# Nanobody mutations against a cupin domain-containing protein

A tryptophan near the N-terminus, flanked by an aspartate and a glycine, marked one edge of the binding site on this cupin domain-containing protein from Aliamphritea. The rest of the site mixed strands and loops rich in charged residues. All structures and binding outcomes here were computational estimates, and none was measured.

Target sequence, possibly one domain of the protein: MAIFKMAGVQRAVTEALDDWGDTPVPEDGPASKLRGLAQTFDDDRVEVGVWEASPGRWRRQIEQAEMCYFLAGHCSYTDEAGVTTDIRAGDLLYFPANSLGIWEIHQPSRKVFIVHQ

Starting nanobody (VHH): QVQLQESGGGLVQPGGSLRLSCAASGDLSEFKKVGWYRQAPGHQRELVAVKYRGGSADYTESVKGRFTISRDNARKMVYLQMNSLKPEDTAVYYCNAGLSISSSRDTTKSLYWGQGTQVTVSS

This is the structural model for those sequences.
């Protein structure tokens, strides 16, 4: 299998990202609009991509373990214990499988991510 | 547009079993994940089980060993076998299917939901 490269993810303009739609169950205001590009591998066991979210707030269950690195923006994730993780450009996060919490996007934010089953 | 319709809910005594069914109006093989969620009155909808197209499945801790999710693409069906039912399992159960494997991509455009079926576990 050849190496996969997604070039220029930090500098890609928002319009070059696919429209993924609105978050399904927003809390306290308008839904975040999600955009991105993604590729799957290994019979859909792996997904890699770039993700961009507009301001908004929603409950998000993270079914698969996810590693992500934020390229831009400001957001936070509050887990079920009430612990809030503040997230800014340059931060790397690991979400254990079945993490549950509230995702809040304070400023338009962009991340790269990988999930693995 | 694919539509999902649940059936098989009802009233059952503690320790009993139910099998929930979810019929899809279209090709189920295009979905990368299928699942069951539940919502009790006054609570938020929570994941019960998810099955990925690659064959793996995950369950919320409270149902592990008691519930089994399966899918039959040829029959366009998703199932949830529920054994050893407890009063805490009482909820509306929703069938769900997703066009992506990652919750990062879950949106109103990529997730499809059924209308729900009531499960009540009481003596």
């Amino acid at each position: 299998m050849a190496i996969f490269k997604m070039a220029g993810v930090q500098r890609a303009v928002t319009e070059a990202l696919d429209d993924w739609g609105d978050t399904p169950v927003p809390e306290d205001g308008p839904a975040s609009k999600l955009r991105g590009l993604a590729q799957t591998f290994d019979d859909d066991r792996v997904e890699v991509g770039v993700w961009e979210a507009s301001p908004g707030r929603w409950r998000r269950q993270i079914e698969q373990a996810e590693m992500c690195y934020f390229l831009a923006g400001h957001c936070s994730y509050t887990d079920e214990a009430g612990v809030t993780t503040d997230i800014r450009a340059g931060d790397l996060l690991y979400f254990p499988a079945n993490s549950l919490g509230i995702w809040e996007i304070h400023q338009p934010s962009r991340k790269v991510f990988i999930v693995h089953q | 547009q694919v539509q999902l319709q649940e059936s098989g809910g009802g009233l059952v005594q503690p320790g009993g079993s139910l099998r929930l069914s979810c019929a899809a109006s279209g090709d189920l093989s295009e979905f990368k994940k299928v699942g069951w969620y539940r919502q009790a009155p006054g609570h938020q909808r929570e994941l019960v089980a998810v099955k990925y197209r690659g064959g793996s499945a995950d369950y919320t801790e409270s149902v592990k060993g008691r519930f089994t999710i399966s899918r039959d693409n040829a029959r366009k069906m998703v199932y949830l076998q529920m054994n050893s039912l407890k009063p805490e399992d009482t909820a509306v159960y929703y069938c769900n299917a997703g066009l992506s494997i990652s919750s990062s991509r879950d949106t109103t455009k990529s997730l499809y939901w059924g209308q729900g079926t009531q499960v009540t576990v009481s003596s």

Numbering ran sequentially along each chain, without an antibody scheme. Each variant was built on the best design so far, the incumbent, and compared with it. Mutations were always in the binder, and the residues they contacted were the target's.

## p.Tyr52Phe/p.Ser104Asp

This pair outperformed the starting design in silico and became the incumbent. In CDR2, Phe52 lay against target Gln64 and Gln117, as tyrosine had. In CDR3, Ser104 had hydrogen-bonded to target Arg60, Glu66 and Lys111. Aspartate formed salt bridges with the two basic residues, at the price of a like charge near Glu66.

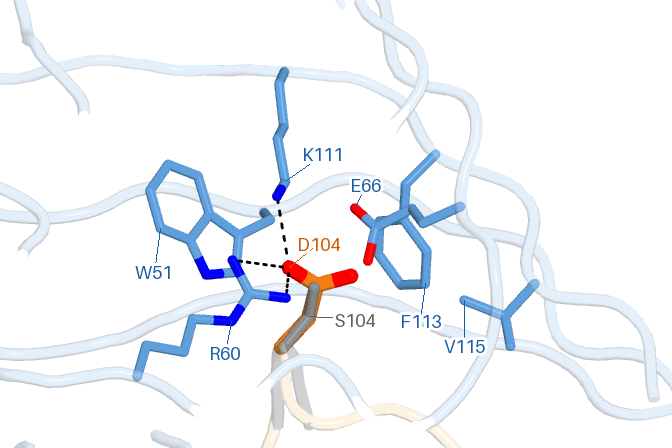
Binder p.Ser104Asp near target Arg60, Glu66 and Lys111, with the old side chain gray, the new one orange and target residues blue. In every panel, a dashed line is a polar contact in that particular model; the text counts only contacts that most of the models share.

## p.Ser103Arg/p.Arg105Glu

These CDR3 mutations were predicted to be strongly deleterious. No reliable binding arrangement emerged. Ser103 had hydrogen-bonded to target Arg60 and the Gln61 backbone, while Arg105 had rested on Trp20 and paired with Glu47. Both replacements may have put like charges together.

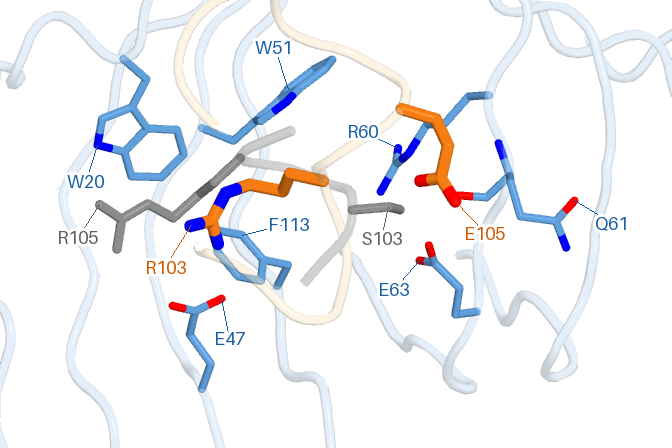
Binder p.Ser103Arg/p.Arg105Glu laid onto the earlier design's pose, near target Trp20, Glu47 and Arg60.

## p.Asp104Ser

This reversion was predicted to be neutral, so the incumbent kept Asp104. Serine restored hydrogen bonds to target Arg60, Glu66 and Lys111, apparently an even trade for salt bridges offset by repulsion. That pointed to Phe52 as the source of the earlier gain, although its contacts did not explain why.

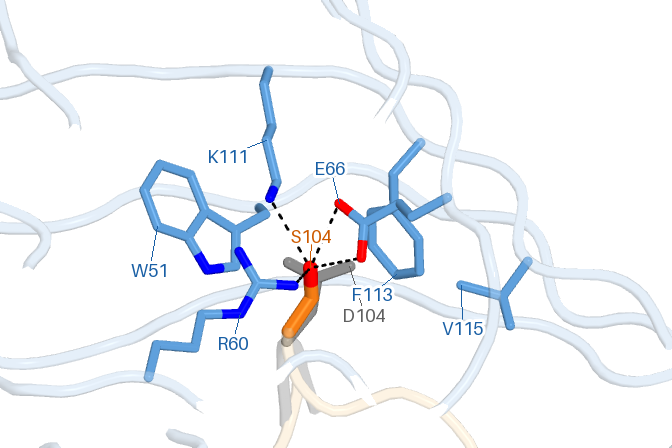
Binder p.Asp104Ser among target Trp51, Arg60, Glu66 and Lys111.

## p.Thr107Tyr

Tyrosine at this CDR3 position underperformed badly in silico. The complex could not be modelled with confidence. Thr107 had hydrogen-bonded to the target Trp20 backbone and nestled against Trp20, Gly21, Asp22 and Leu34, a space probably too tight for a ring.

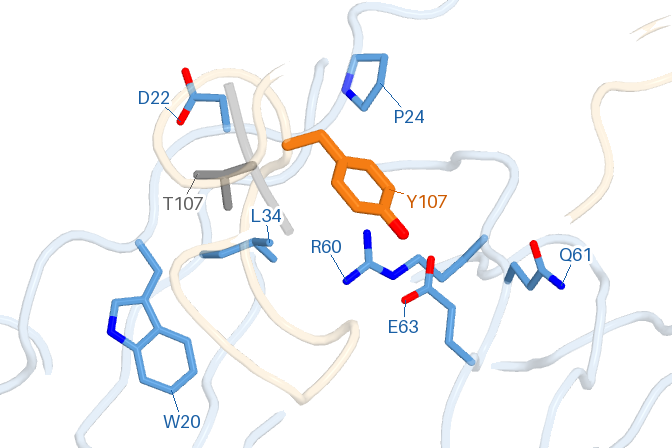
Binder p.Thr107Tyr near target Trp20, Asp22 and Leu34.

## p.Lys33Tyr/p.Ser103Arg

The prediction for this pair was strongly deleterious. Its placement on the target was uncertain. Tyrosine removed the charge behind the salt bridge from CDR1 Lys33 to target Glu63, and arginine again replaced the small, hydrogen-bonding Ser103. Either could have been responsible.

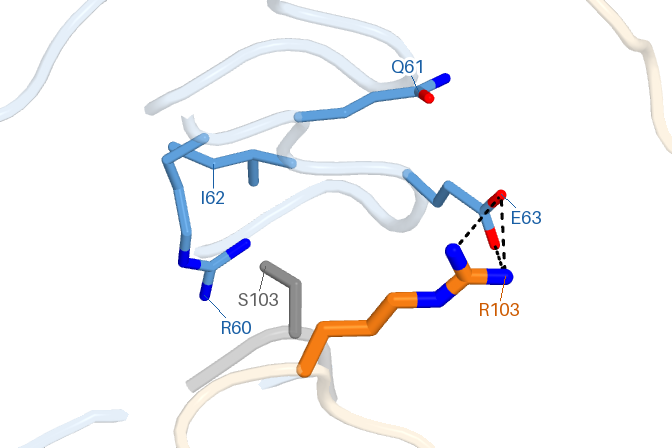
Binder p.Ser103Arg beside target Arg60, Gln61 and Glu63.

## p.Lys33His/p.Thr108Lys

This variant also underperformed severely in silico. No trustworthy pose was found. Histidine, shorter and mostly uncharged, was unlikely to preserve the salt bridge to target Glu63. In CDR3, Thr108 had shared a backbone hydrogen bond with target Asp22 and touched Pro24, an arrangement a long lysine may have disturbed.

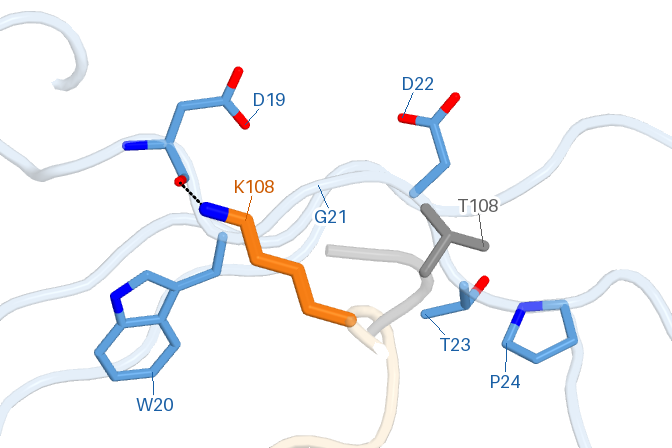
Binder p.Thr108Lys near target Asp22 and Pro24.

## p.Gly54Ser/p.Asp106Met

Together these were predicted to be beneficial, and both were carried forward. CDR2 Gly54 had only grazed the target, whereas serine hydrogen-bonded to Gln117 and lay against Arg45, bonding to it through its own backbone. In CDR3, Met106 made little contact but removed a negative charge near target Glu63. Added bonds and relieved repulsion were both plausible causes.

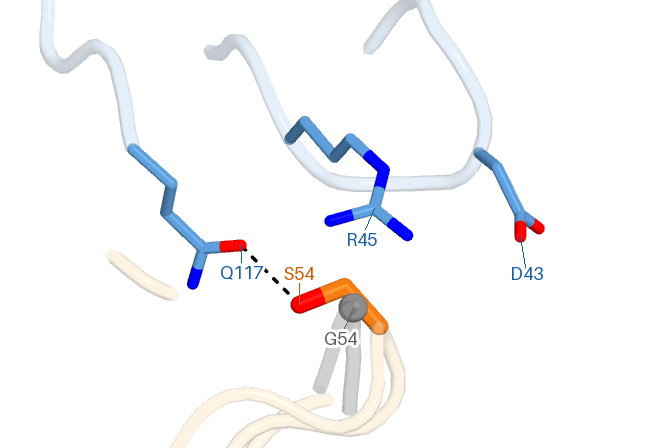
Binder p.Gly54Ser near target Asp43, Arg45 and Gln117.

## p.Ser103Leu

Leucine alone was predicted to be strongly deleterious. In the new incumbent, Ser103 hydrogen-bonded to the target backbone at Gln61 and Glu63. Leucine touched both residues and Ile62 but could make neither bond, probably leaving polar backbone groups covered without partners.

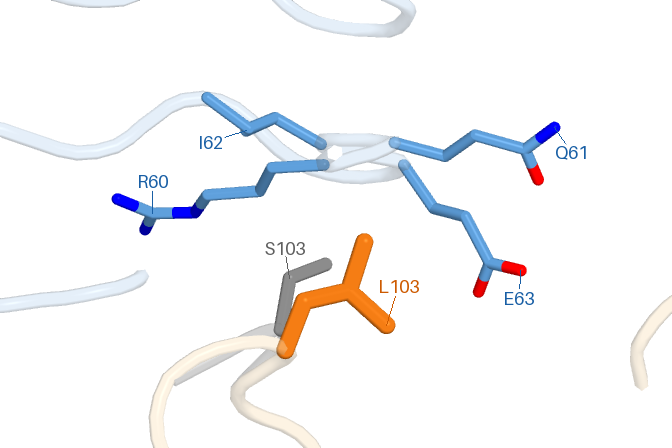
Binder p.Ser103Leu against target Gln61, Ile62 and Glu63.

## p.Ser54Asp/p.Asp104Phe

This combination underperformed by a wide margin in silico. Asp54 gained a salt bridge with target Arg45 but lost serine's hydrogen bonds. Phe104 gave up the salt bridges to target Arg60 and Lys111 and pressed against Trp51, Ile62, Phe95, Glu66 and Lys111, among others. A ring may have suited those charged neighbours less well than serine or aspartate.

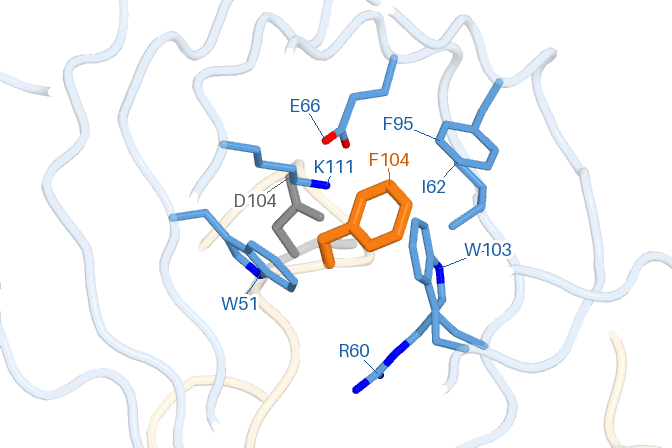
Binder p.Asp104Phe among target Trp51, Glu66, Phe95 and Lys111.

## p.Asp58Trp/p.Thr108Ile

A strongly deleterious effect was predicted for this pair. In CDR2, Asp58 had hardly reached the target, while tryptophan contacted Glu63 and hydrogen-bonded to Asn98. Ile108 kept the backbone pairing with target Asp22 but lost threonine's additional hydrogen bond to that backbone. The missing hydroxyl or the bulky tryptophan could have been the cause.

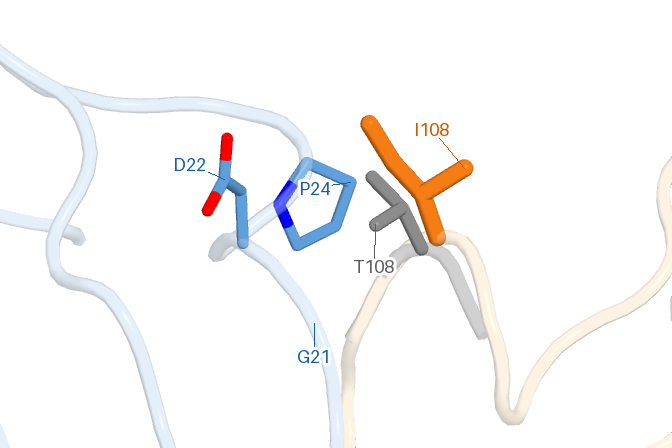
Binder p.Thr108Ile beside target Gly21, Asp22 and Pro24.

## p.Ser56Tyr/p.Ser103Asn

The variant underperformed in silico. In CDR2, Tyr56 leaned on target Gln117, which serine had only brushed. Asn103 hydrogen-bonded to target Glu66 and the Glu63 and Gln64 backbone, but lost the bond to Gln61. Staying polar may have made it less disruptive than leucine, though Tyr56 confounded the comparison.

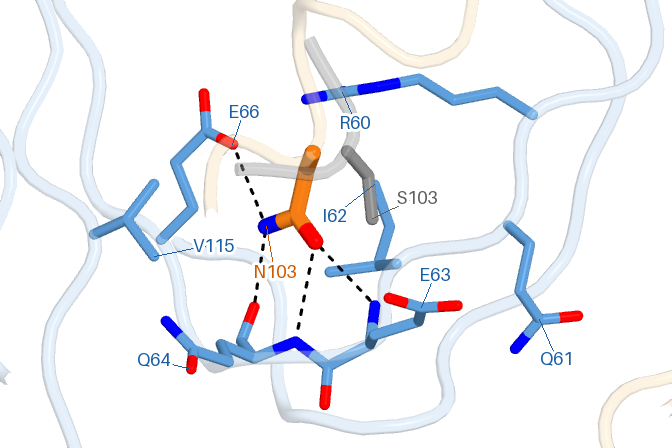
Binder p.Ser103Asn near target Gln61, Glu63, Gln64 and Glu66.

## p.Phe52Leu/p.Ser100Ile

These two mutations were predicted to be highly deleterious. The modelled complex was unreliable. Leucine removed the flat ring that had lain against target Gln64 and Gln117, and isoleucine in CDR3 lacked the hydroxyl with which Ser100 had bonded to target Glu47. Their effects could not be separated.

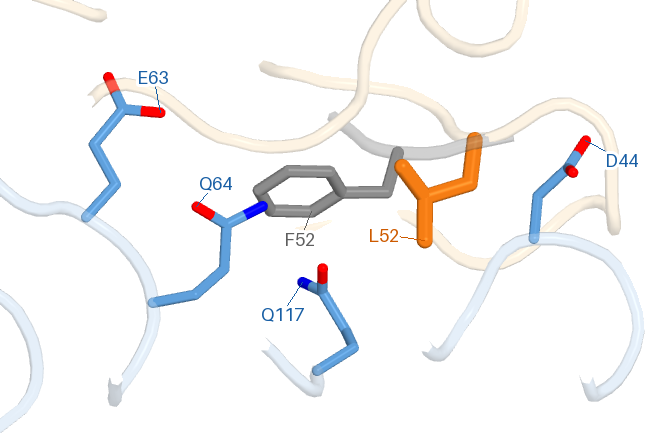
Binder p.Phe52Leu near target Gln64 and Gln117.

## p.Arg53Asn/p.Thr107Asp

In silico, this pair greatly underperformed the incumbent. In CDR2, Asn53 reduced a salt bridge with target Asp44 to a hydrogen bond. Asp107 touched target Trp20 and Leu34 but lost threonine's hydrogen bond to the Trp20 backbone. A carboxylate, unable to donate that bond, was probably ill suited to such nonpolar neighbours.

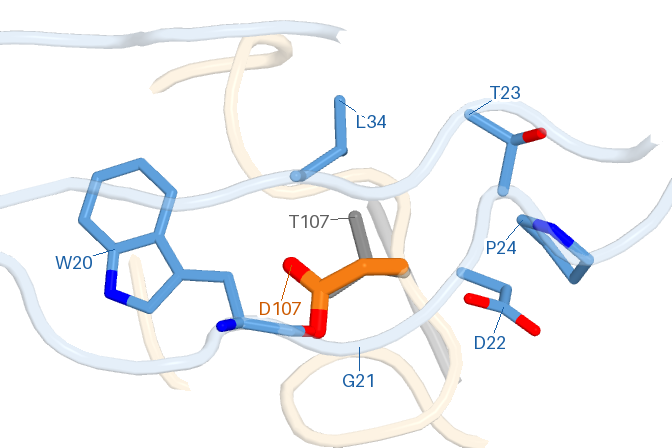
Binder p.Thr107Asp near target Trp20, Gly21 and Leu34.

## p.Ser56Ile

Isoleucine was predicted to be beneficial and joined the incumbent. It turned a glancing contact with target Gln117 into close packing. Binder Ile101 also reached Gln117, and binder Lys32 gained a hydrogen bond to target Thr40. The branched nonpolar side chain probably filled a gap that serine had left.

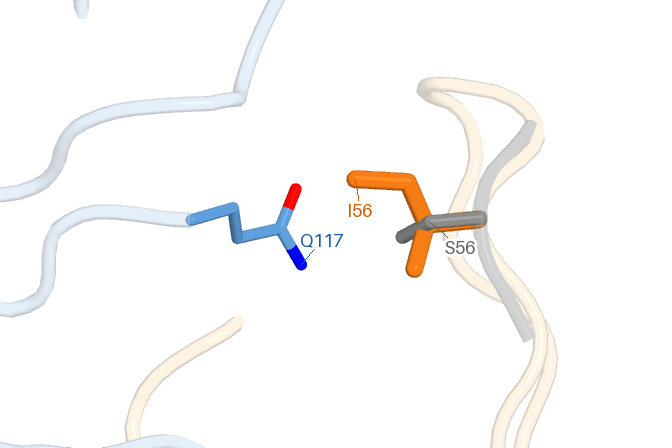
Binder p.Ser56Ile beside target Gln117.

## p.Lys32Arg/p.Ile56His

This variant was predicted to be deleterious. In CDR1, Arg32 kept lysine's contacts with target Thr40 and Asp44 and added a salt bridge to the latter. His56 still touched target Gln117, but binder Ile101 no longer did. A ring at 56 may have fitted less well than isoleucine, but the contacts gave no clear explanation.

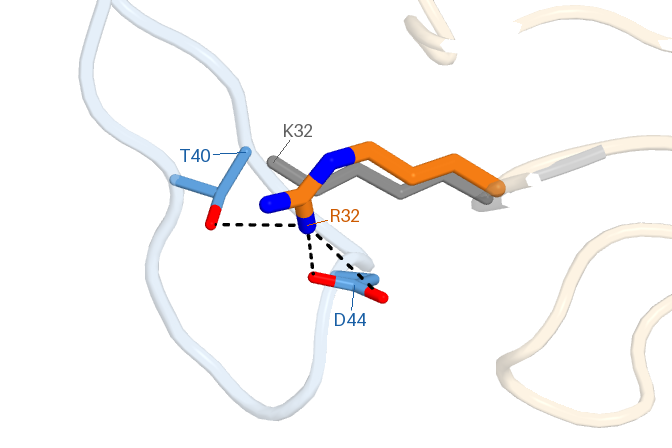
Binder p.Lys32Arg near target Thr40 and Asp44.

## p.Ser100Asp/p.Ser103Tyr

The double mutation underperformed sharply in silico. Asp100 replaced a hydrogen bond to target Glu47 with a likely charge repulsion. Tyr103 reached toward target Trp58, Arg60 and Gln61 and bonded to the Arg59 backbone, abandoning both of serine's hydrogen bonds.

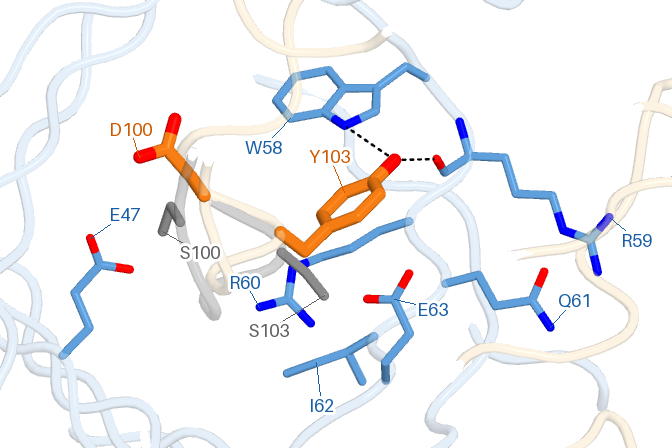
Binder p.Ser100Asp/p.Ser103Tyr near target Glu47, Trp58, Arg59 and Gln61.

## p.Ser54Tyr/p.Ser103His

This pair was predicted to be strongly deleterious. Tyr54 lay against target Asp43 and Asp44, losing the contacts with Arg45 and Gln117. His103 touched target Arg60 and Ile62 without serine's bonds to the backbone. At both positions, a ring appeared to be a poor substitute for a well-placed hydroxyl.

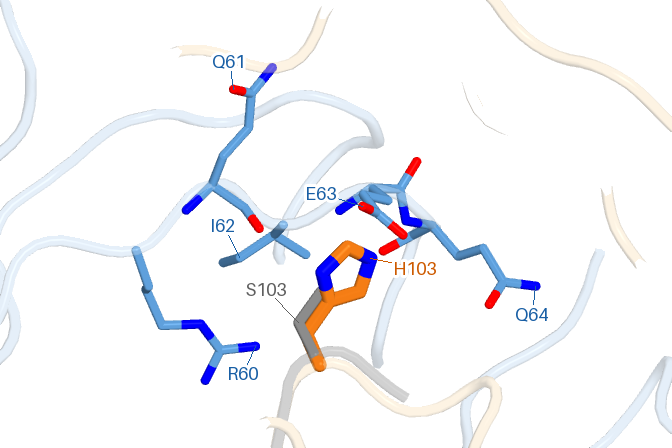
Binder p.Ser103His near target Arg60, Gln61 and Ile62.

## The resulting design

The best design carried p.Tyr52Phe/p.Gly54Ser/p.Ser56Ile/p.Ser104Asp/p.Asp106Met. It far outperformed the starting nanobody in silico, and its interface was predicted with confidence.

Final sequence: QVQLQESGGGLVQPGGSLRLSCAASGDLSEFKKVGWYRQAPGHQRELVAVKFRSGIADYTESVKGRFTISRDNARKMVYLQMNSLKPEDTAVYYCNAGLSISSDRMTTKSLYWGQGTQVTVSS

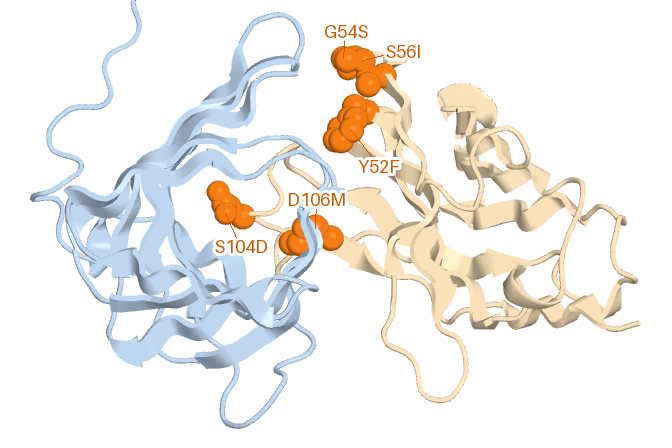
The whole final complex, with the target pale blue, the binder pale orange and side chains that differ from the start as orange spheres.

## What this target wants from a binder

The predictions favored small hydroxyl side chains in CDR3, especially where they met target backbone. The clearest cases were binder Ser103, against target Gln61 and Glu63, and binder Thr107, against target Trp20. Binder Thr108 at target Asp22 and binder Ser100 at target Glu47 fitted the pattern but were only tested in pairs. Binder position 104 accepted serine or aspartate between target Arg60, Glu66 and Lys111.

Around target Gln117, the predictions favored a CDR2 with phenylalanine at 52, isoleucine at 56 and, less certainly, serine at 54. Facing target Glu63 and Asp44, the best design kept binder Lys33 and Arg53 and had an uncharged residue at 106. It also kept binder Arg105 against target Trp20.

The changes to avoid, on these predictions, were bulkier side chains at binder 103 and 107 and, probably, acidic residues facing target Glu47. Extra packing or a new salt bridge did not rescue variants that gave up existing hydrogen bonds.